The target was the HTH arsR-type domain-containing protein from Microbacterium sp. TPD7012.

Target sequence: MTTTRDQGPESSQLAVYFEPRVSSPTMSKHAVSQPNEDRGREGKLQLELSEIVQTLGIPLLRLRILMAVRNAPYSTGTELMRHVECCRSALHNHLRILEAGGFVVHDVRHVDWSDKPVRVYAAISERCEDAAWALFDAVAGE

Starting nanobody (VHH) sequence, numbered sequentially along the chain: EVQLVESGGGLVQAGGSLRLSCVASGIDIEEDLLAWYRQPPGNERDWVATILEDKIFYADSVKGRFTVSRDNAKNTLYLQMNSLEPEDTATYYCWDDDNDIWGQGTLVTVSS

Every structure and every effect on binding described here came from computation, not experiment.

## Mutant 1: D98E

The edit D98E lengthened an acidic side chain in the binder's CDR3. The starting design could not be placed reliably on the target, so D98 had no known partner. The mutant was predicted to be a weaker binder and was dropped. It could not be placed either, leaving no contacts to explain the decline.

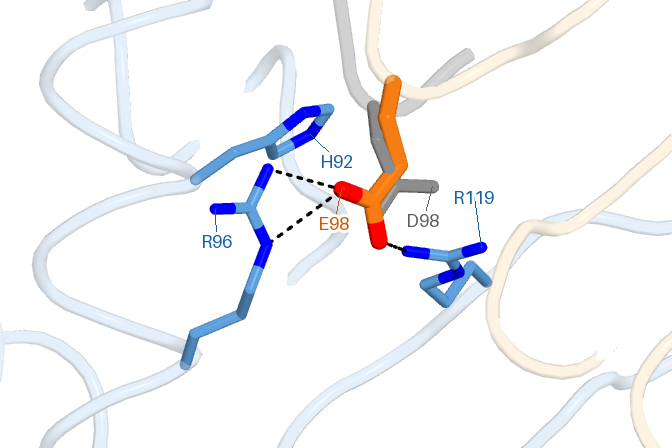
D98E is shown with the old side chain in gray, the new one in orange, and target residues H92, R96 and R119 in blue. In every panel, a dashed line is a polar contact in that particular model; some don't hold up in repeat predictions, and the text doesn't count them.

## Mutant 2: D97M

D97M replaced the neighboring CDR3 aspartate, also without known contacts, with a flexible nonpolar residue. In modelled binding, this made the mutant inferior to the starting design. Its position remained uncertain, so the loss could not be traced to any interaction.

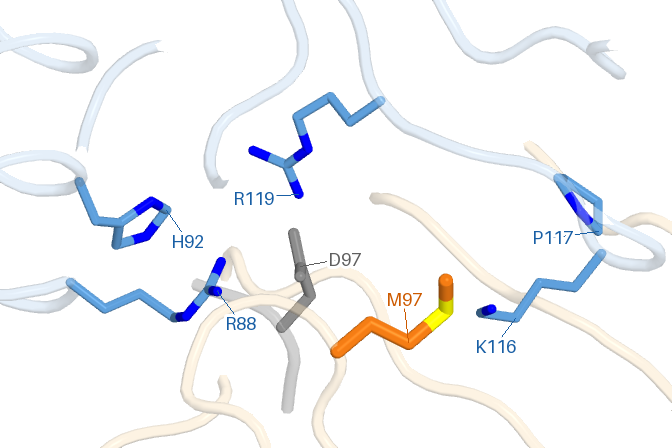
D97M is shown with target residues R88, H92, K116, P117 and R119.

## Mutant 3: L33I/D97S/D98W

L33I/D97S/D98W shifted a side-chain branch in CDR1 and exchanged two CDR3 acids for a small polar residue and a large aromatic one. None of the old residues had an established partner. Together, the edits pushed predicted binding downward. No dependable binding geometry emerged, and their separate effects were unknown.

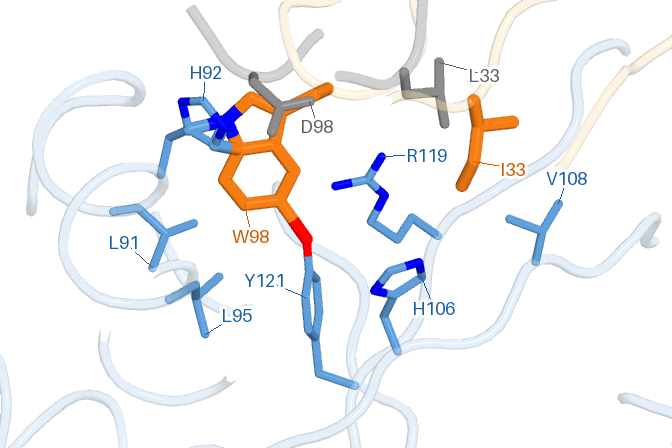
D98W and L33I are shown with target residues including H92, H106, V108 and R119.

## Mutant 4: L33E/K55H/D97G

L33E/K55H/D97G added an acid to CDR1, replaced a CDR2 lysine and removed a CDR3 side chain, all at positions with no assigned contacts. The mutant was computed to be a weaker binder than the starting design. Again, the model was too uncertain to show why.

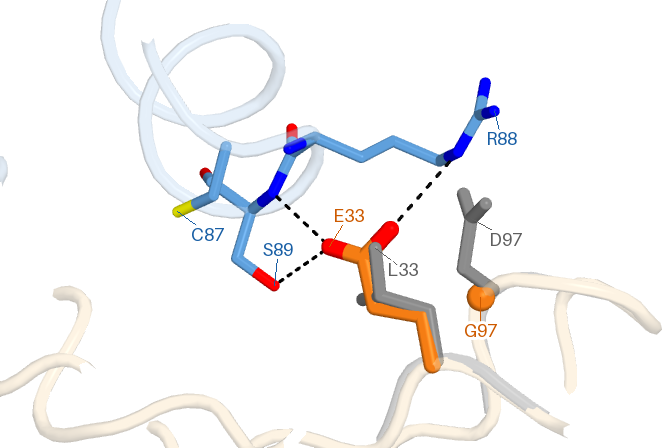
L33E and D97G are shown in an overlay with target residues C87, R88 and S89.

## Mutant 5: D32E/L33N/D100M

D32E/L33N/D100M lengthened a CDR1 acid, made its neighbor polar and removed a CDR3 charge. The old residues' contacts were unknown. The mutant's predicted binding was inferior, with no settled interface to suggest a cause. The starting sequence remained the best design so far.

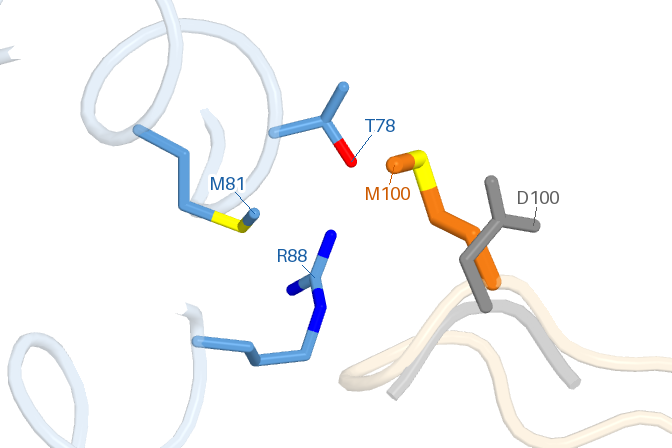
D100M is shown in an overlay with target residues T78, M81 and R88.

## Mutant 6: D32T

D32T replaced a CDR1 aspartate, which had no defined partner, with a neutral, branched threonine. The edit pushed predicted binding sharply upward and was carried forward. The binder could now be placed on the target, although T32 only grazed the target's R119. So slight a contact did not explain the gain; the edit may instead have changed the loop's preferred shape.

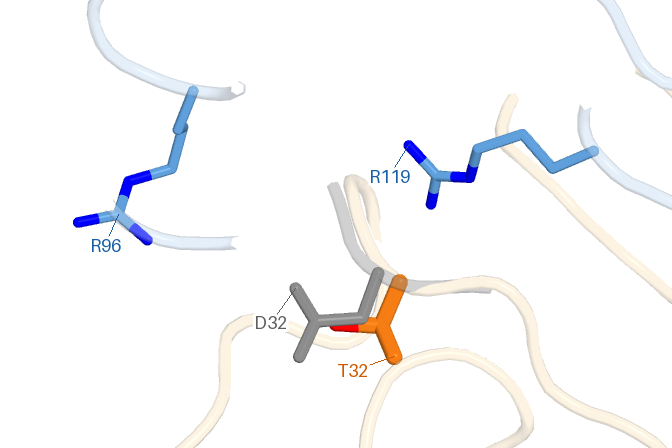
D32T is shown with target residues R96 and R119.

## Mutant 7: L33Y

L33Y put an aromatic ring in place of the CDR1 leucine that lay against the target's R119. The mutant was predicted to be a much weaker binder than the best design so far and was discarded. It no longer had a clear position on the target. Tyrosine may have been hard to accommodate with the surrounding binder residues as they then stood.

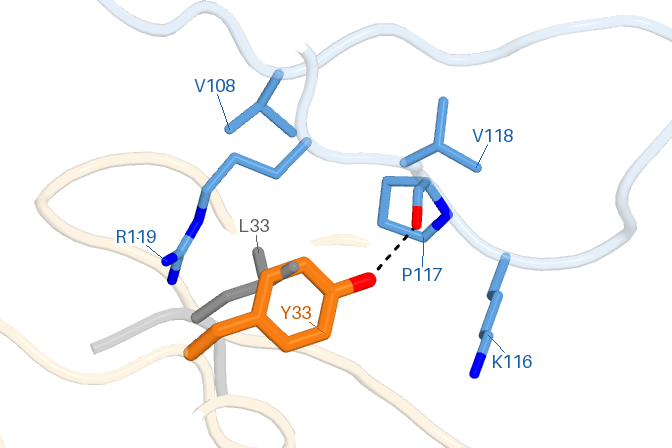
L33Y is shown with target residues V108, K116, P117, V118 and R119.

## Mutant 8: T32N/L33Y/E53D

T32N/L33Y/E53D combined the same tyrosine with an amide beside it and a shorter acid in CDR2. Beforehand, T32 brushed the target's R119, L33 rested against it, and E53 made marginal contact with the target's H106. In predicted binding, the mutant was superior to the best design so far, and all three edits were kept.

Y33 lay against the target's R119 and hydrogen-bonded to the backbone of its P117. D53 hydrogen-bonded to the target's H106, while N32 had no consistent partner. The binder's D97 traded a salt bridge with the target's K116 for bridges with R88 and R119. The binder also lost a backbone hydrogen bond from its E31 to R119 and a salt bridge from its K55 to the target's D107. Since L33Y alone had been harmful, one or both companion edits probably allowed a rearrangement that suited the ring.

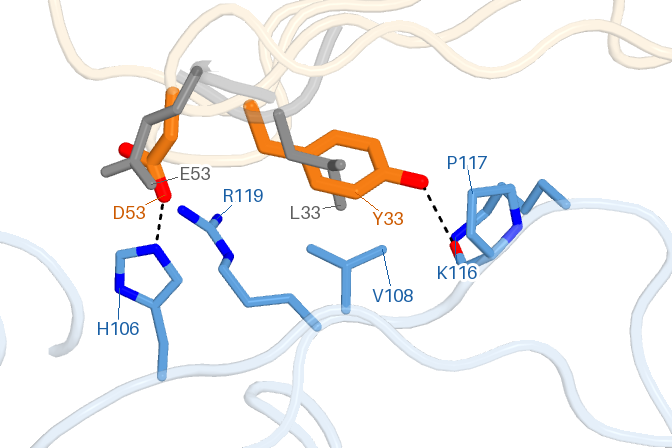
L33Y and E53D are shown with target residues H106, V108, K116, P117 and R119.

## Mutant 9: Y33A

Y33A cut back to a methyl group the tyrosine that touched the target's R119 and the backbone of P117. The edit drove predicted binding far downward and was not kept. No reliable placement survived. Alanine offered neither a broad packing surface nor a hydroxyl, suggesting that this arrangement depended on at least one of them.

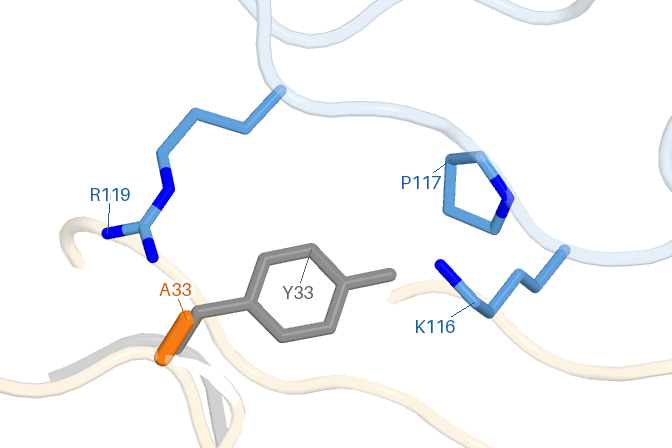
Y33A is shown in an overlay with target residues K116, P117 and R119.

## Mutant 10: T50Y/D53H/F57H

T50Y/D53H/F57H changed three CDR2 residues. T50 had lightly touched the target's P117, D53 had hydrogen-bonded to H106, and F57 had covered V108 and P117. The mutant was expected to be a far weaker binder than the best design so far, and its placement became uncertain. Crowding at position 50, loss of the acid or a more polar ring against a nonpolar patch could each have contributed.

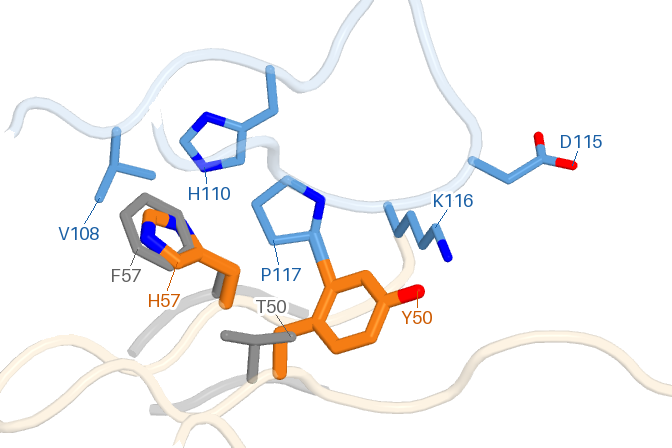
F57H and T50Y are shown with target residues V108, H110, D115, K116 and P117.

## Mutant 11: D97E/D98P/D100Y

D97E/D98P/D100Y altered three CDR3 aspartates. D97 had formed salt bridges with the target's R88 and R119, and D100 had rested against R88. D98 had paired with R119, packed against the target's H92 and hydrogen-bonded to it through the backbone.

The edits made modelled binding greatly inferior, leaving no dependable interface. Two charges facing a basic surface were gone, and proline restricts the backbone and lacks an amide hydrogen. These were plausible causes, but the mutant did not separate them.

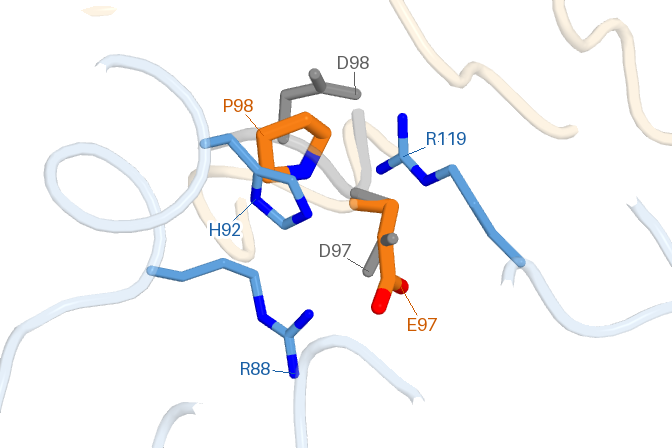
D98P and D97E are shown in an overlay with target residues R88, H92 and R119.

## Mutant 12: N99K

N99K introduced a long, positive side chain into CDR3, where asparagine had only skimmed the target's S89. The edit pushed computed binding steeply downward and was rejected. The binder's position became unclear. So faint a contact hardly accounted for this, but lysine may have been repelled by nearby target arginines or disturbed the acidic loop.

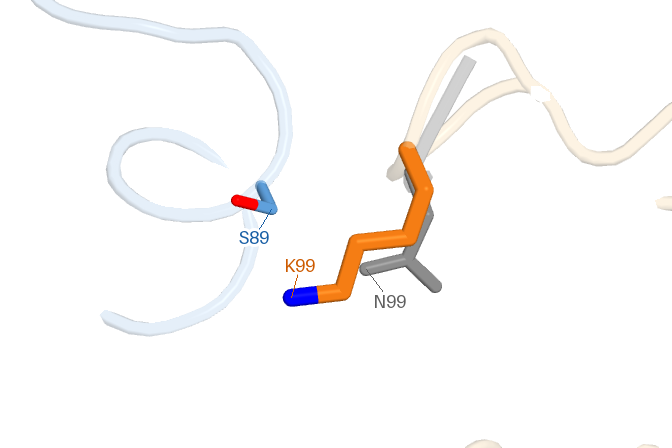
N99K is shown in an overlay with target residue S89.

## Mutant 13: L52V

L52V shortened a CDR2 residue that packed against V108 and R119 in the target's strands. The mutant was predicted to be a stronger binder and became the best design so far. V52 kept both contacts, and the binder's Y33 now also packed against the target's P117. The smaller side chain may have let the surfaces settle closer together.

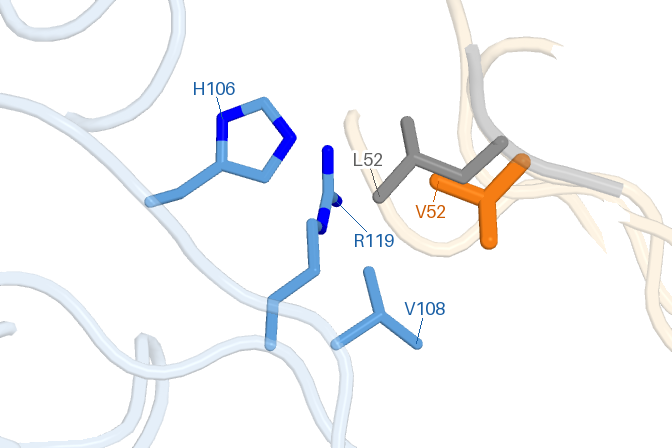
L52V is shown with target residues H106, V108 and R119.

## Mutant 14: D97E

D97E added one methylene to the CDR3 acid that bridged the target's R88 and R119. In predicted binding, the mutant was far inferior to the best design so far, so aspartate stayed. E97 paired with the target's K116 instead. The binder also lost Y33's packing against P117 and D98's backbone hydrogen bond to H92. With the charge unchanged, side-chain length was the likely problem.

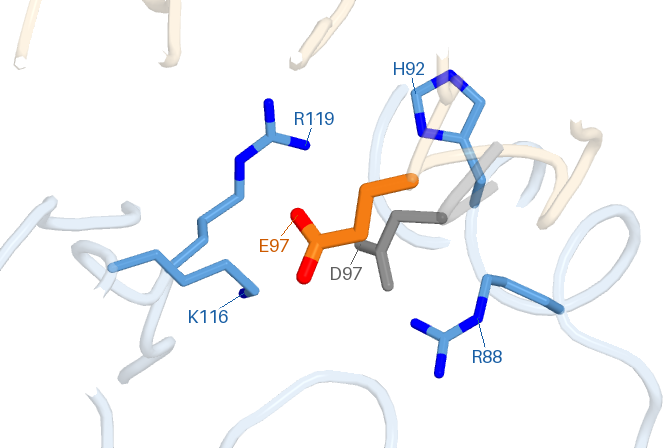
D97E is shown with target residues R88, H92, K116 and R119.

## Mutant 15: F57Y

F57Y added a hydroxyl to the CDR2 ring lying on the target's V108 and P117. The edit left predicted binding essentially where it was, and F57 was retained. Y57 kept the same contacts, suggesting that the shared ring did the work and the hydroxyl added little.

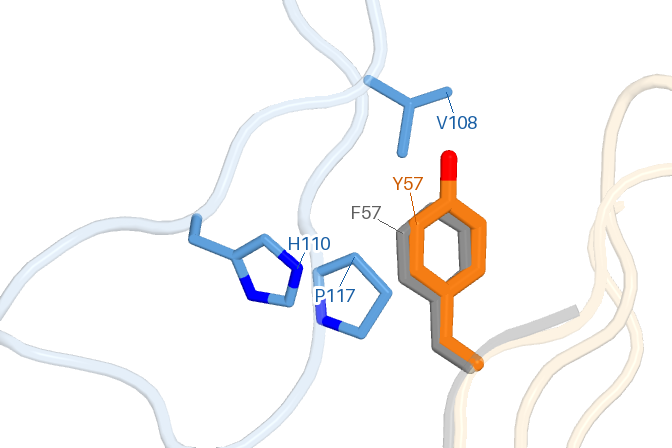
F57Y is shown in an overlay with target residues V108, H110 and P117.

## Mutant 16: N32T/V52I/D100Y

N32T/V52I/D100Y restored the CDR1 threonine, enlarged the CDR2 valine and replaced a CDR3 acid with a ring. N32 by now hydrogen-bonded to the target's R96, V52 touched V108 and R119, and D100 lay against R88. The mutant was computed to be a much weaker binder and could not be positioned reliably. Threonine and the larger leucine had worked at positions 32 and 52 in an earlier design, and D100Y was never tried alone, so the cause remained open.

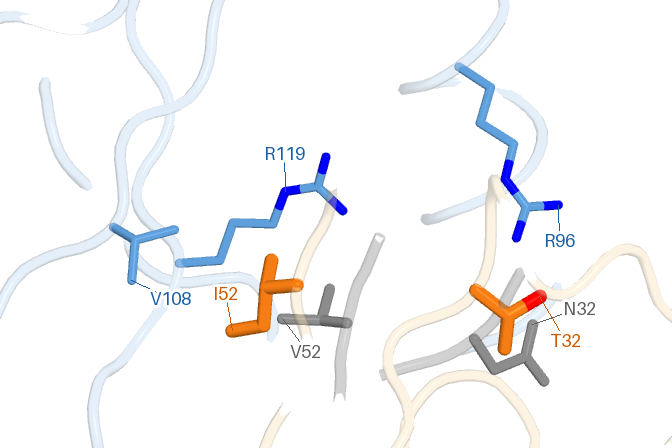
V52I and N32T are shown with target residues R96, V108 and R119.

## Mutant 17: E31D/F57L/D98S

E31D/F57L/D98S shortened a CDR1 acid, removed the CDR2 ring and neutralized a CDR3 aspartate. E31 had just reached the target's R96, and F57 had covered V108 and P117. D98 had engaged H92 and formed salt bridges with both R96 and R119. The edits made predicted binding far inferior, with no clear interface remaining. Losing the salt bridges or the aromatic surface could have explained this, though neither loss was isolated.

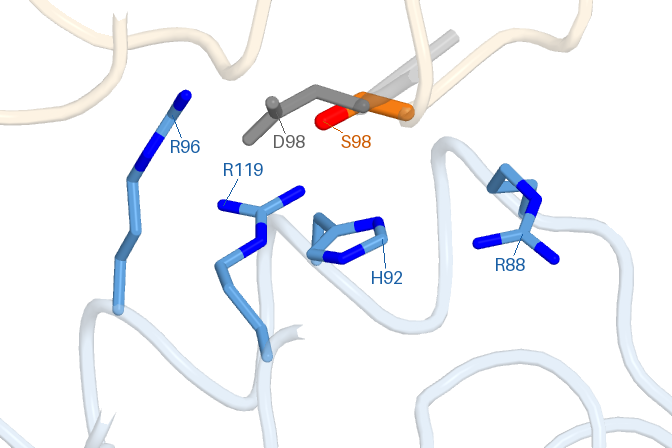
D98S is shown in an overlay with target residues R88, H92, R96 and R119.

## The resulting design

The best design overall was mutant 13, carrying D32N/L33Y/L52V/E53D relative to the start. It was predicted to bind far better than the starting nanobody, although its modelled interface was only moderately certain.

Final sequence: EVQLVESGGGLVQAGGSLRLSCVASGIDIEENYLAWYRQPPGNERDWVATIVDDKIFYADSVKGRFTVSRDNAKNTLYLQMNSLEPEDTATYYCWDDDNDIWGQGTLVTVSS

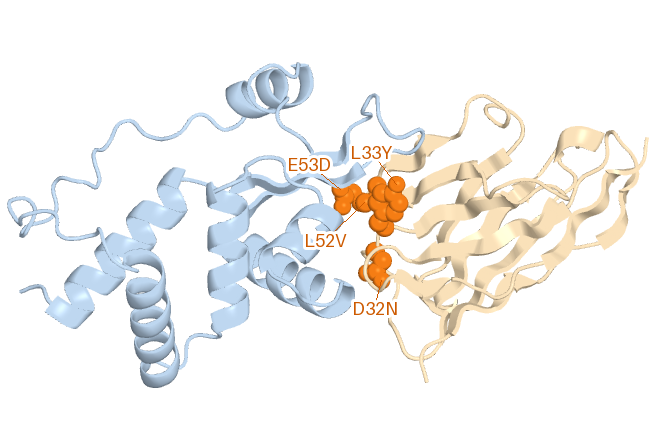
The final complex is shown with the target in pale blue, the binder in pale orange and the side chains that differ from the start as orange spheres.

The predictions favored short acids in CDR3 facing the target's arginines. The binder's D97 bridged R88 and R119, D98 engaged H92, R96 and R119, and D100 lay against R88. In CDR1, they favored a neutral polar residue at position 32, and tyrosine at 33 against the target's P117 and R119, but only alongside N32 and D53, which were introduced together.

In CDR2, the models favored a compact valine at position 52 and either phenylalanine or tyrosine at 57 over the target's V108, with D53 hydrogen-bonding to H106. The binder's T50 and W95 and its framework residues Y37 and W47 packed against the target's D115–P117 loop, though none was tested alone. The clearest changes to avoid, according to the predictions, were lengthening D97, placing lysine at position 99, trimming Y33 to alanine, and introducing Y33 without its companion edits.